Tuning a minibinder against an actinomycete HPt domain protein

The target, an HPt domain-containing protein from Actinomycetes: MTDNHRPERSGPSGRVCPSVLWALADQVGEGEAAAFMDRFIGLWPQRCHRLHRAVNQHDAEAGLDAALSLSTAASMVGASSLGALASRLHEGISSASTPGAWRDVVAMLDELDQLGNETISDIDRLRRSLMSADEKGHG

The starting binder, 89 residues long: MDYARSILRIFLRKARESDNEQLYELAFNFAYDLAPDVDEEEREEVFKDMEELFEILAEKFGKRLDKEQRYKFRDLARKLDRIKREYGR

Here is the predicted structure of the unmutated complex.
């Protein structure tokens, strides 16, 4: 049984569920969980750009794939709010059959940018908290 | 080099050691997330990993009559089909 000390002021403001990440750390190790979180953070710019490109080009196939991928990734790190937005993008893209319908989807991209950046910041804080609680040398 | 695939291998190893469905599912979803970001040849390797994970999940956990498990399994199958169609065309 590992004593995984949570930060005293834990928790992003509801955008990310920390228990998902703590459970991962319990299962695979804190270093591996931190690396996984770091990958999520590092991929955000590319994932965001893929959605922007697909939506602005009205490319439904690319957009649906990118939105589902983002929803899946968000679920893996407990990013509930970002996952919900990705699902809404997926639904909007699925329903977009005219340039006018695409306008509604395009309008969600500013939201995506804002929420995604906030989510990345939350994940980074949780990653740093996980590594801080796992200090070596105090052993 | 290709540390993303190394993470996938670690998830697989940990899942097998613990026989943990959630870790198998995590590895599957990680592979699904990775597939769009690699080149076509490497993507084929990721697809093979996803198929292997799917078979493991189906054999070990897909036989349960639990409704929640059946929905998760169908969701995983849909993801596999979707990504192979979208990137394997």
């Amino acid at each position: 049984m590992t004593d995984n000390h949570r930060p005293e002021r834990s928790g992003p403001s509801g955008r990310v569920c920390p228990s998902v990440l703590w459970a991962l750390a319990d299962q695979v190790g804190e270093g591996e969980a931190a690396a996984f979180m770091d990958r999520f953070i590092g991929l955000w710019p590319q994932r965001c750009h893929r959605l922007h490109r697909a939506v602005n080009q009205h490319d439904a196939e690319a957009g649906l794939d990118a939105a589902l991928s983002l929803s899946t990734a968000a679920s893996m790190v407990g990013a509930s709010s970002l996952g919900a937005l990705a699902s809404r993008l997926h639904e909007g893209i699925s329903s977009a059959s005219t340039p006018g319908a695409w306008r509604d989807v395009v309008a969600m991209l500013d939201e995506l940018d804002q929420l995604g950046n906030e989510t990345i910041s939350d994940i980074d804080r949780l990653r740093r908290s996980l590594m801080s609680a796992d200090e070596k040398g105090h052993g | 080099m290709d540390y993303a695939r190394s993470i996938l291998r670690i998830f697989l190893r940990k899942a097998r050691e613990s026989d943990n469905e959630q870790l198998y599912e995590l590895a599957f979803n990680f592979a699904y997330d990775l597939a769009p970001d690699v080149d076509e040849e490497e993507r084929e390797e990721v697809f093979k990993d996803m198929e292997e994970l799917f078979e493991i999940l189906a054999e070990k956990f897909g036989k349960r009559l639990d409704k929640e498990q059946r929905y998760k399994f169908r969701d995983l199958a849909r993801k596999l089909d979707r990504i192979k169609r979208e990137y394997g065309r």

The site was a helical surface where the target's greasy L24, V28, F36 and M76 lay alongside its charged E32, R39 and R47, with L68, S69 and T72 extending the patch. The binder met it mostly with helices 1 and 2, plus a little of helix 4.

Nothing was measured in a lab: every structure and outcome here was computed. Each candidate was built on the best design so far, the reference, and compared with it.

The first candidate paired Y32F with E44R, which likely made the binder tighter. Losing its hydroxyl left the helix 2 ring at position 32 still resting on the target's L68 and T72, while position 44, in helix 3, had no lasting contact before or after. The binder's Y3 also reached the target's A35. Neither swap could be credited alone, and both went into the new reference.

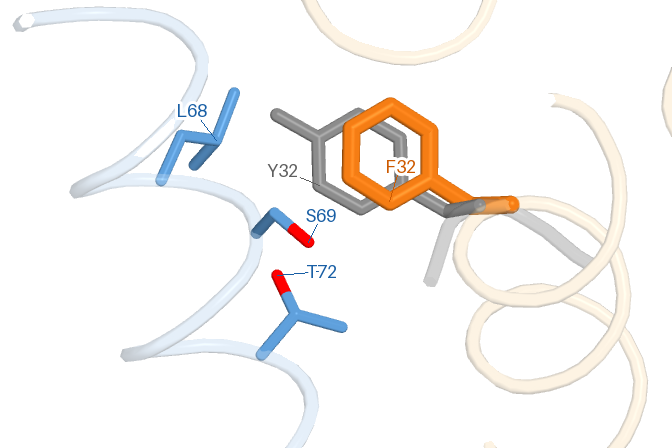
Y32F beside the target's L68, S69 and T72, with the old side chain in gray, the new in orange and target residues in blue. Throughout, dashed lines are the polar contacts of just the one model drawn; the text goes by what most predictions agree on, which may be fewer bonds.

With A4I, in helix 1, the complex was predicted to form far less readily. The small alanine had only grazed the target's R39, and with isoleucine the model could not place the binder reliably. A branched side chain may have been too bulky here.

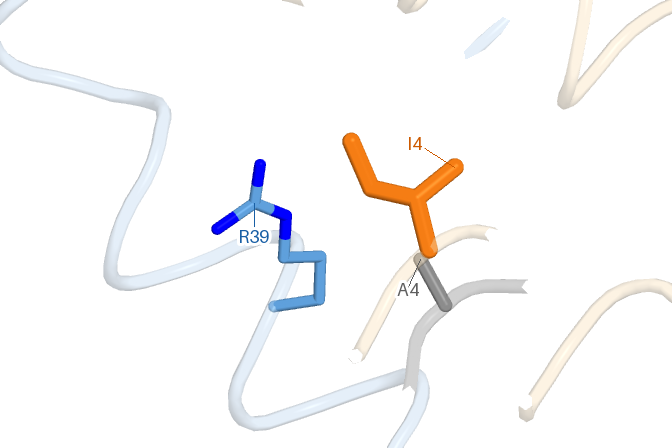
A4I near the target's R39.

With K14I and D37N, the modelled binder held the target much less firmly. K14 in helix 1 had lain against the target's V28, and D37 in helix 2 had formed a salt bridge with the target's R39. No convincing arrangement remained. Neutralizing the aspartate was a plausible cost, but so was shortening the lysine.

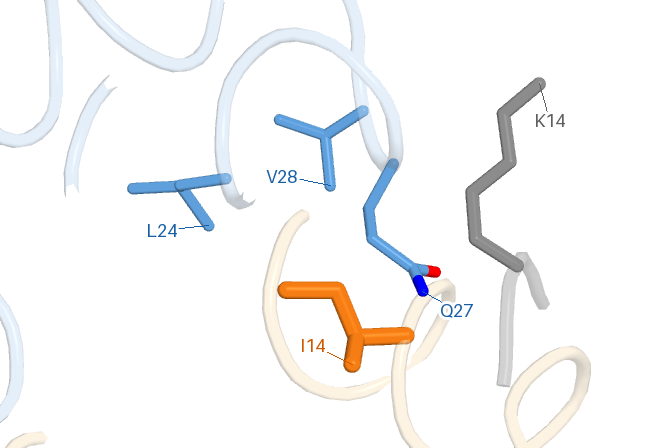
K14I with the target's L24, Q27 and V28.

Once F30W was made, the binder was expected to grip far more loosely than the reference. F30, in helix 2, had nestled against the target's F36 and R39. Tryptophan left the binding position uncertain, perhaps because its double ring needed more room than this spot offered.

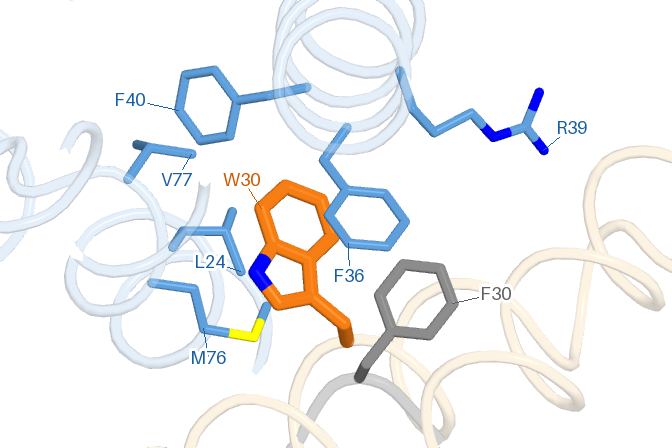
F30W among the target's L24, F36, R39, F40, M76 and V77.

The D33E and R82Y candidate underperformed the reference in predicted binding. D33, in helix 2, had bridged the target's R39 and R47 and touched its M76. The longer glutamate kept only the R47 bridge and leaned toward the target's S69 and T72. In helix 4, tyrosine traded the arginine's salt bridge with the target's D65 for a hydrogen bond. Either lost charge pairing could have mattered.

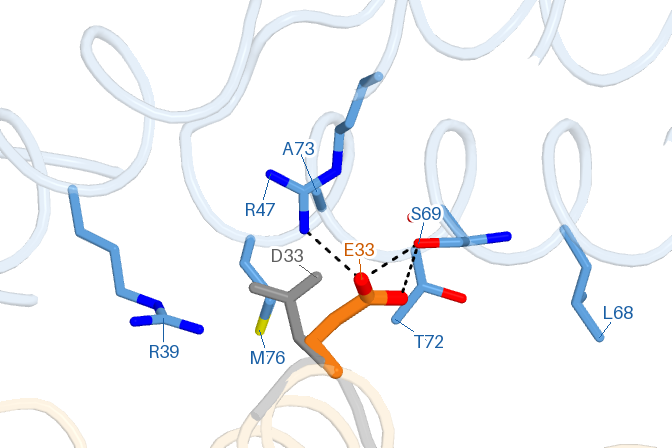
D33E with the target's R39, R47, L68, S69, T72, A73 and M76.

V38A seemed not to matter for computed binding. Neither side chain at this loop position kept in touch with the target, so trimming it presumably cost the interface little. The reference kept its valine.

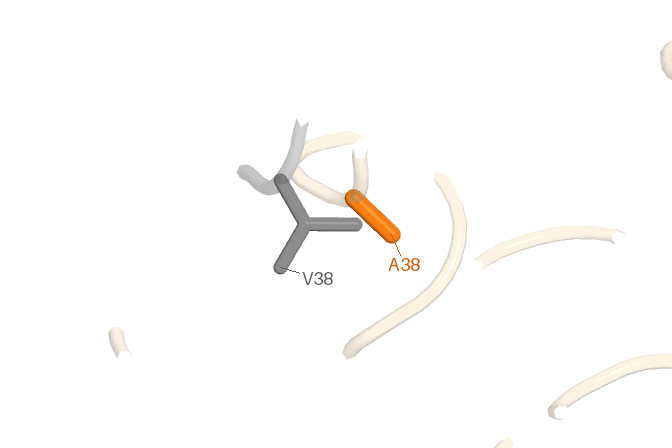
V38A, with no target residue near enough to be drawn.

L26S with E86K likely made a far looser binder. L26, in helix 2, had covered the target's M76, a job that suits a small, polar serine poorly. E86, in helix 4, had sat near the like charge of the target's E61, so lysine might have been welcome. Any such benefit was hidden, since the pair gave no dependable complex.

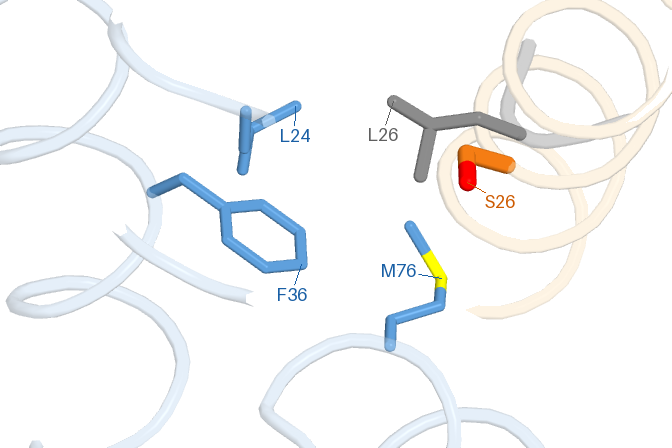
L26S near the target's L24, F36 and M76.

With I10N, the complex was expected to form less readily. In helix 1, isoleucine had pressed against the target's E32, and asparagine hydrogen-bonded to that residue instead. The new bond apparently did not repay the lost nonpolar surface, perhaps because water can satisfy such polar groups just as well.

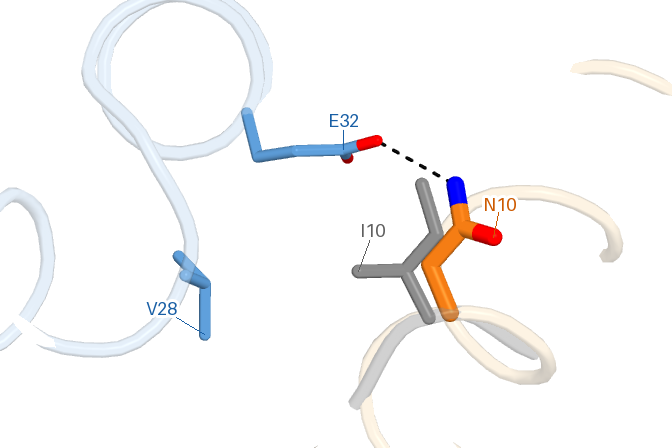
I10N beside the target's V28 and E32.

Carrying F11Y and D75S, the binder was predicted to hold the target much less firmly. F11, in helix 1, had sat against the target's L24, V28 and F36, whereas D75, in helix 4, only brushed the target's L68. The model settled on no clear placement. A hydroxyl in that greasy cluster was the likelier problem, though the swaps were not separated.

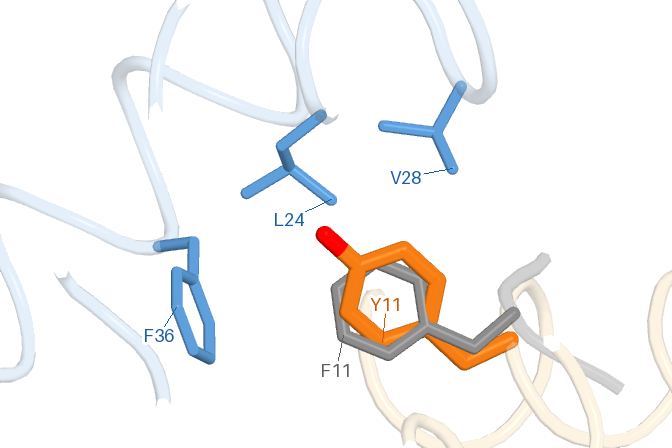
F11Y, laid onto the earlier design's pose, with the target's L24, V28 and F36.

Once A4Q and K14T were in, the computed grip was far looser than the reference's, and the docking became unreliable. Glutamine added bulk where alanine had skimmed the target's R39, and threonine removed the long chain that had reached the target's V28. Both helix 1 positions had figured in earlier losses, and either could have been responsible.

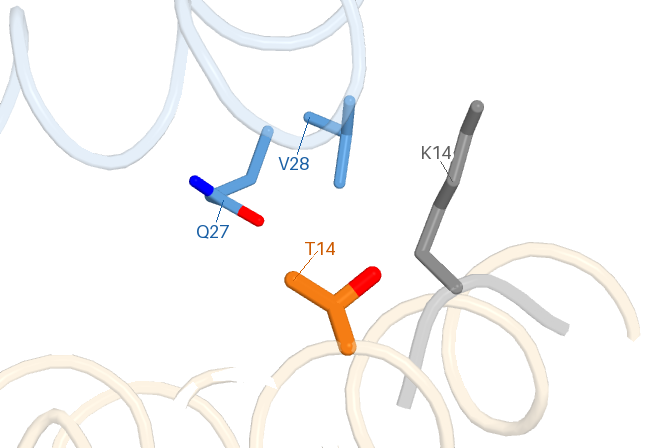
K14T near the target's Q27 and V28.

The K14E and N29L candidate fell far short of the reference in modelled binding, with no trustworthy structure to inspect. Glutamate reversed the charge of the residue resting on the target's V28. Leucine replaced a helix 2 amide that had met the target's T72 and M76. K14 had now been replaced in three heavy losses, but never alone.

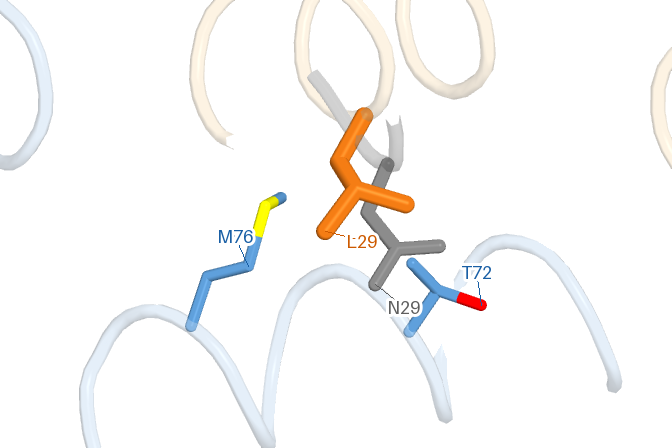
N29L beside the target's T72 and M76.

F11L with F32Y seemed to help predicted binding. Leucine kept the target's V28 but gave up its L24 and F36. The restored tyrosine touched the target's S69 as well as its L68 and T72. Along helix 1, I7 gained the target's E32 as I10 left it, and K14 came off the target's V28. A smaller greasy residue may have let the helix settle differently, though neither swap was tested alone. This became the reference, carrying F11L and E44R with Y32 back in place.

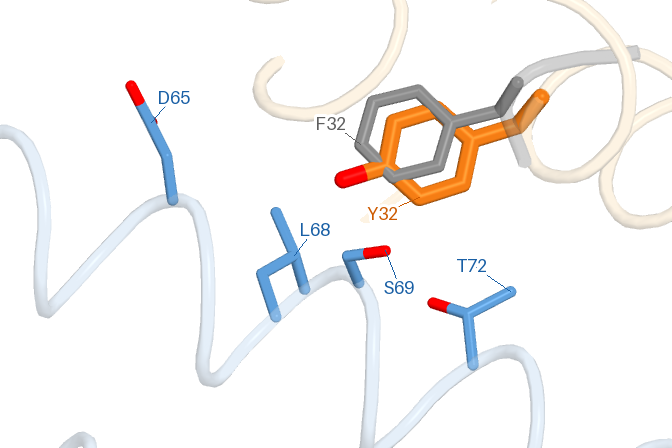
F32Y with the target's D65, L68, S69 and T72.

I10T and L11Q likely loosened binding a great deal, and the model lost any clear position for the binder. Both original side chains had leaned on the target's V28. Valine offers no hydrogen-bonding group on its side chain, so two polar replacements probably had little to gain there.

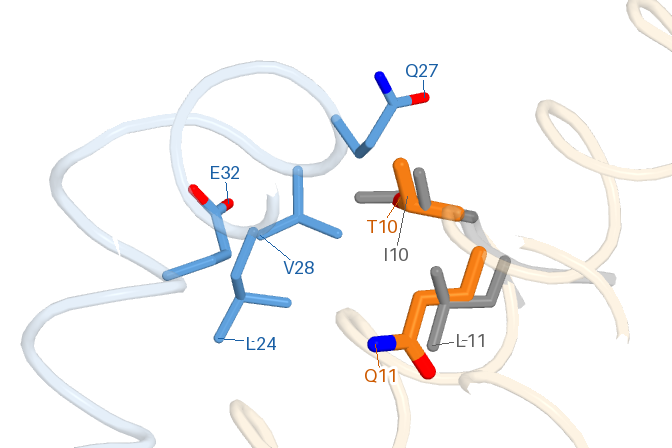
I10T and L11Q near the target's L24, Q27, V28 and E32.

With I10Y and L11Y at the same positions, the complex was predicted to form far less readily. The binder shifted: Y10 spread across the target's L24, Q27 and V28, while Y11 left the target's V28 and hydrogen-bonded to the backbone of its M76. The binder's L23 lost the target's Q27, and its N29 lost the target's M76. The big rings seemed to find new partners at the expense of helix 2's fit.

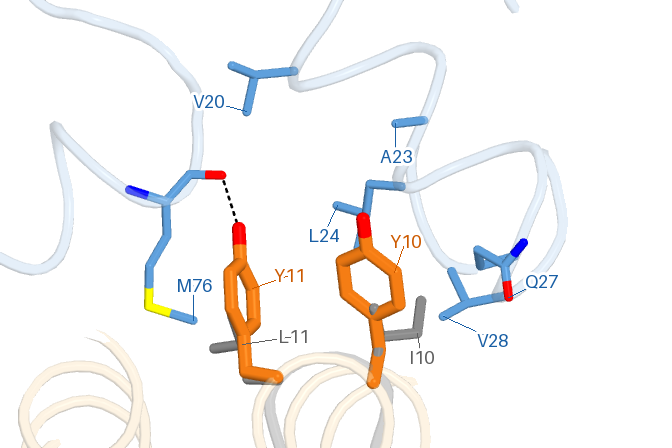
I10Y and L11Y, with the old binder laid onto the new pose, among the target's V20, A23, L24, Q27, V28 and M76.

With N29K and F30P, the modelled binder held on much less firmly and had no well-defined place on the target. N29 had touched the target's T72 and M76, and F30 its F36 and M76. Proline cannot donate a helix's backbone hydrogen bond, so it may have distorted helix 2, although the added lysine could also have hurt.

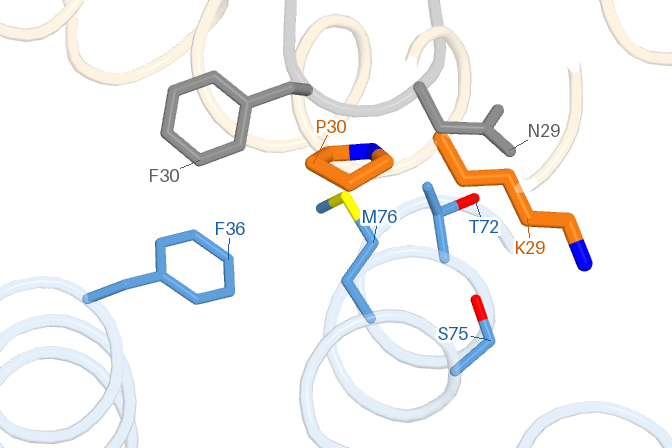
F30P and N29K, laid onto the earlier design's pose, with the target's F36, T72, S75 and M76.

Once F30M was made, the binder was expected to grip far more tightly than the reference. Methionine met the same target residues as phenylalanine, F36 and M76, but its slim, flexible chain may have fitted them better. Elsewhere, the binder's S6 hydrogen-bonded to the target's E32, I7 reached the target's V28, and K14 hydrogen-bonded to the backbone of the target's Q27. The binder's E86 also no longer crowded the like charge of the target's D65. This single swap gave the new reference.

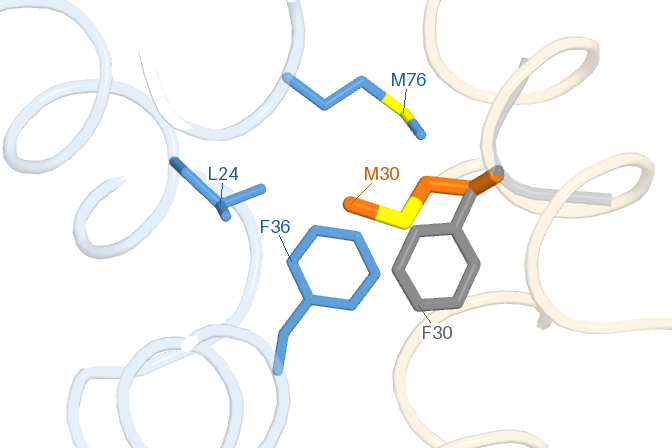
F30M with the target's L24, F36 and M76.

A4I, tried on this reference, greatly underperformed it in predicted binding. Alanine had made no lasting contact, and isoleucine just grazed the target's R39. Meanwhile the binder's Y3, Y32 and D33 lost their contacts with the target's R39, S69 and F36, respectively. Bulk here may have nudged the whole binder out of its seat.

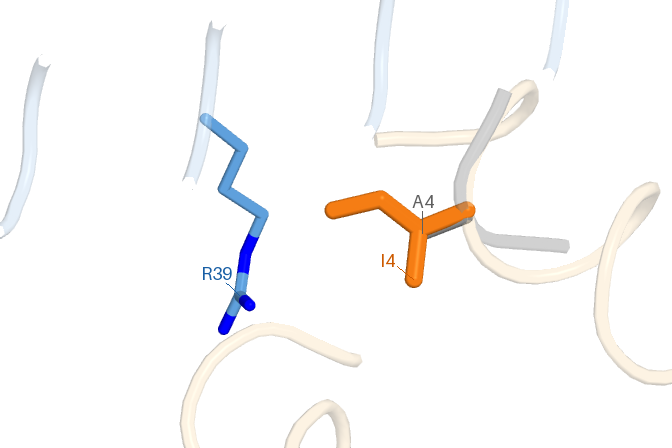
A4I next to the target's R39.

The best design overall was the F30M candidate, which differed from the start by F11L, F30M and E44R. Its predicted binding was far better than the starting binder's, and its interface was modelled with confidence.

Its sequence: MDYARSILRILLRKARESDNEQLYELAFNMAYDLAPDVDEEERREVFKDMEELFEILAEKFGKRLDKEQRYKFRDLARKLDRIKREYGR

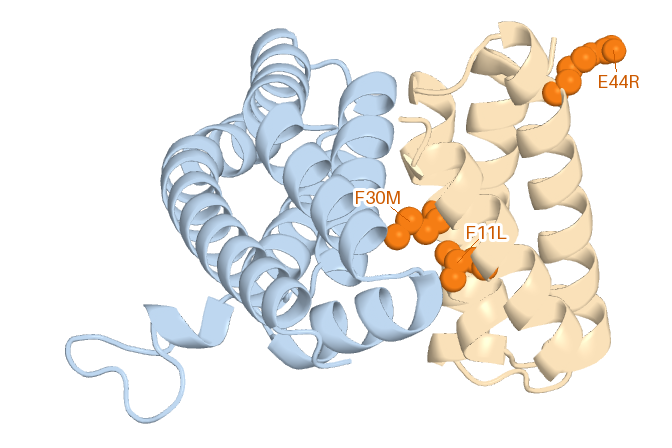
The final complex, with the target in pale blue, the binder in pale orange and the side chains that differ from the start as orange spheres.

For this target, the predictions favored moderately sized greasy side chains at the center of the interface. The clearest case was methionine at binder position 30, against the target's F36 and M76, where phenylalanine did less well and tryptophan far worse. The binder's L26 and L34 flanked it, while I7, I10 and L11 covered the target's V28. Candidates with polar residues or tyrosines at 10 and 11 all lost ground, as did the one with proline in helix 2.

Around that center, the favored design matched charges. Its D33 paired with the target's R39 and R47, and D37 with the target's R39. From helix 4, R78 and R82 met the target's D65, and R85 the target's E61. Its N29, Y32 and K79 gathered around the target's T72, and K14 reached the target's Q27. The predictions supported keeping the short aspartates, K14, N29 and R82, with the caution that each was only ever changed alongside another swap. They also favored a small alanine at position 4, where extra bulk was costly even though the residue itself hardly met the target.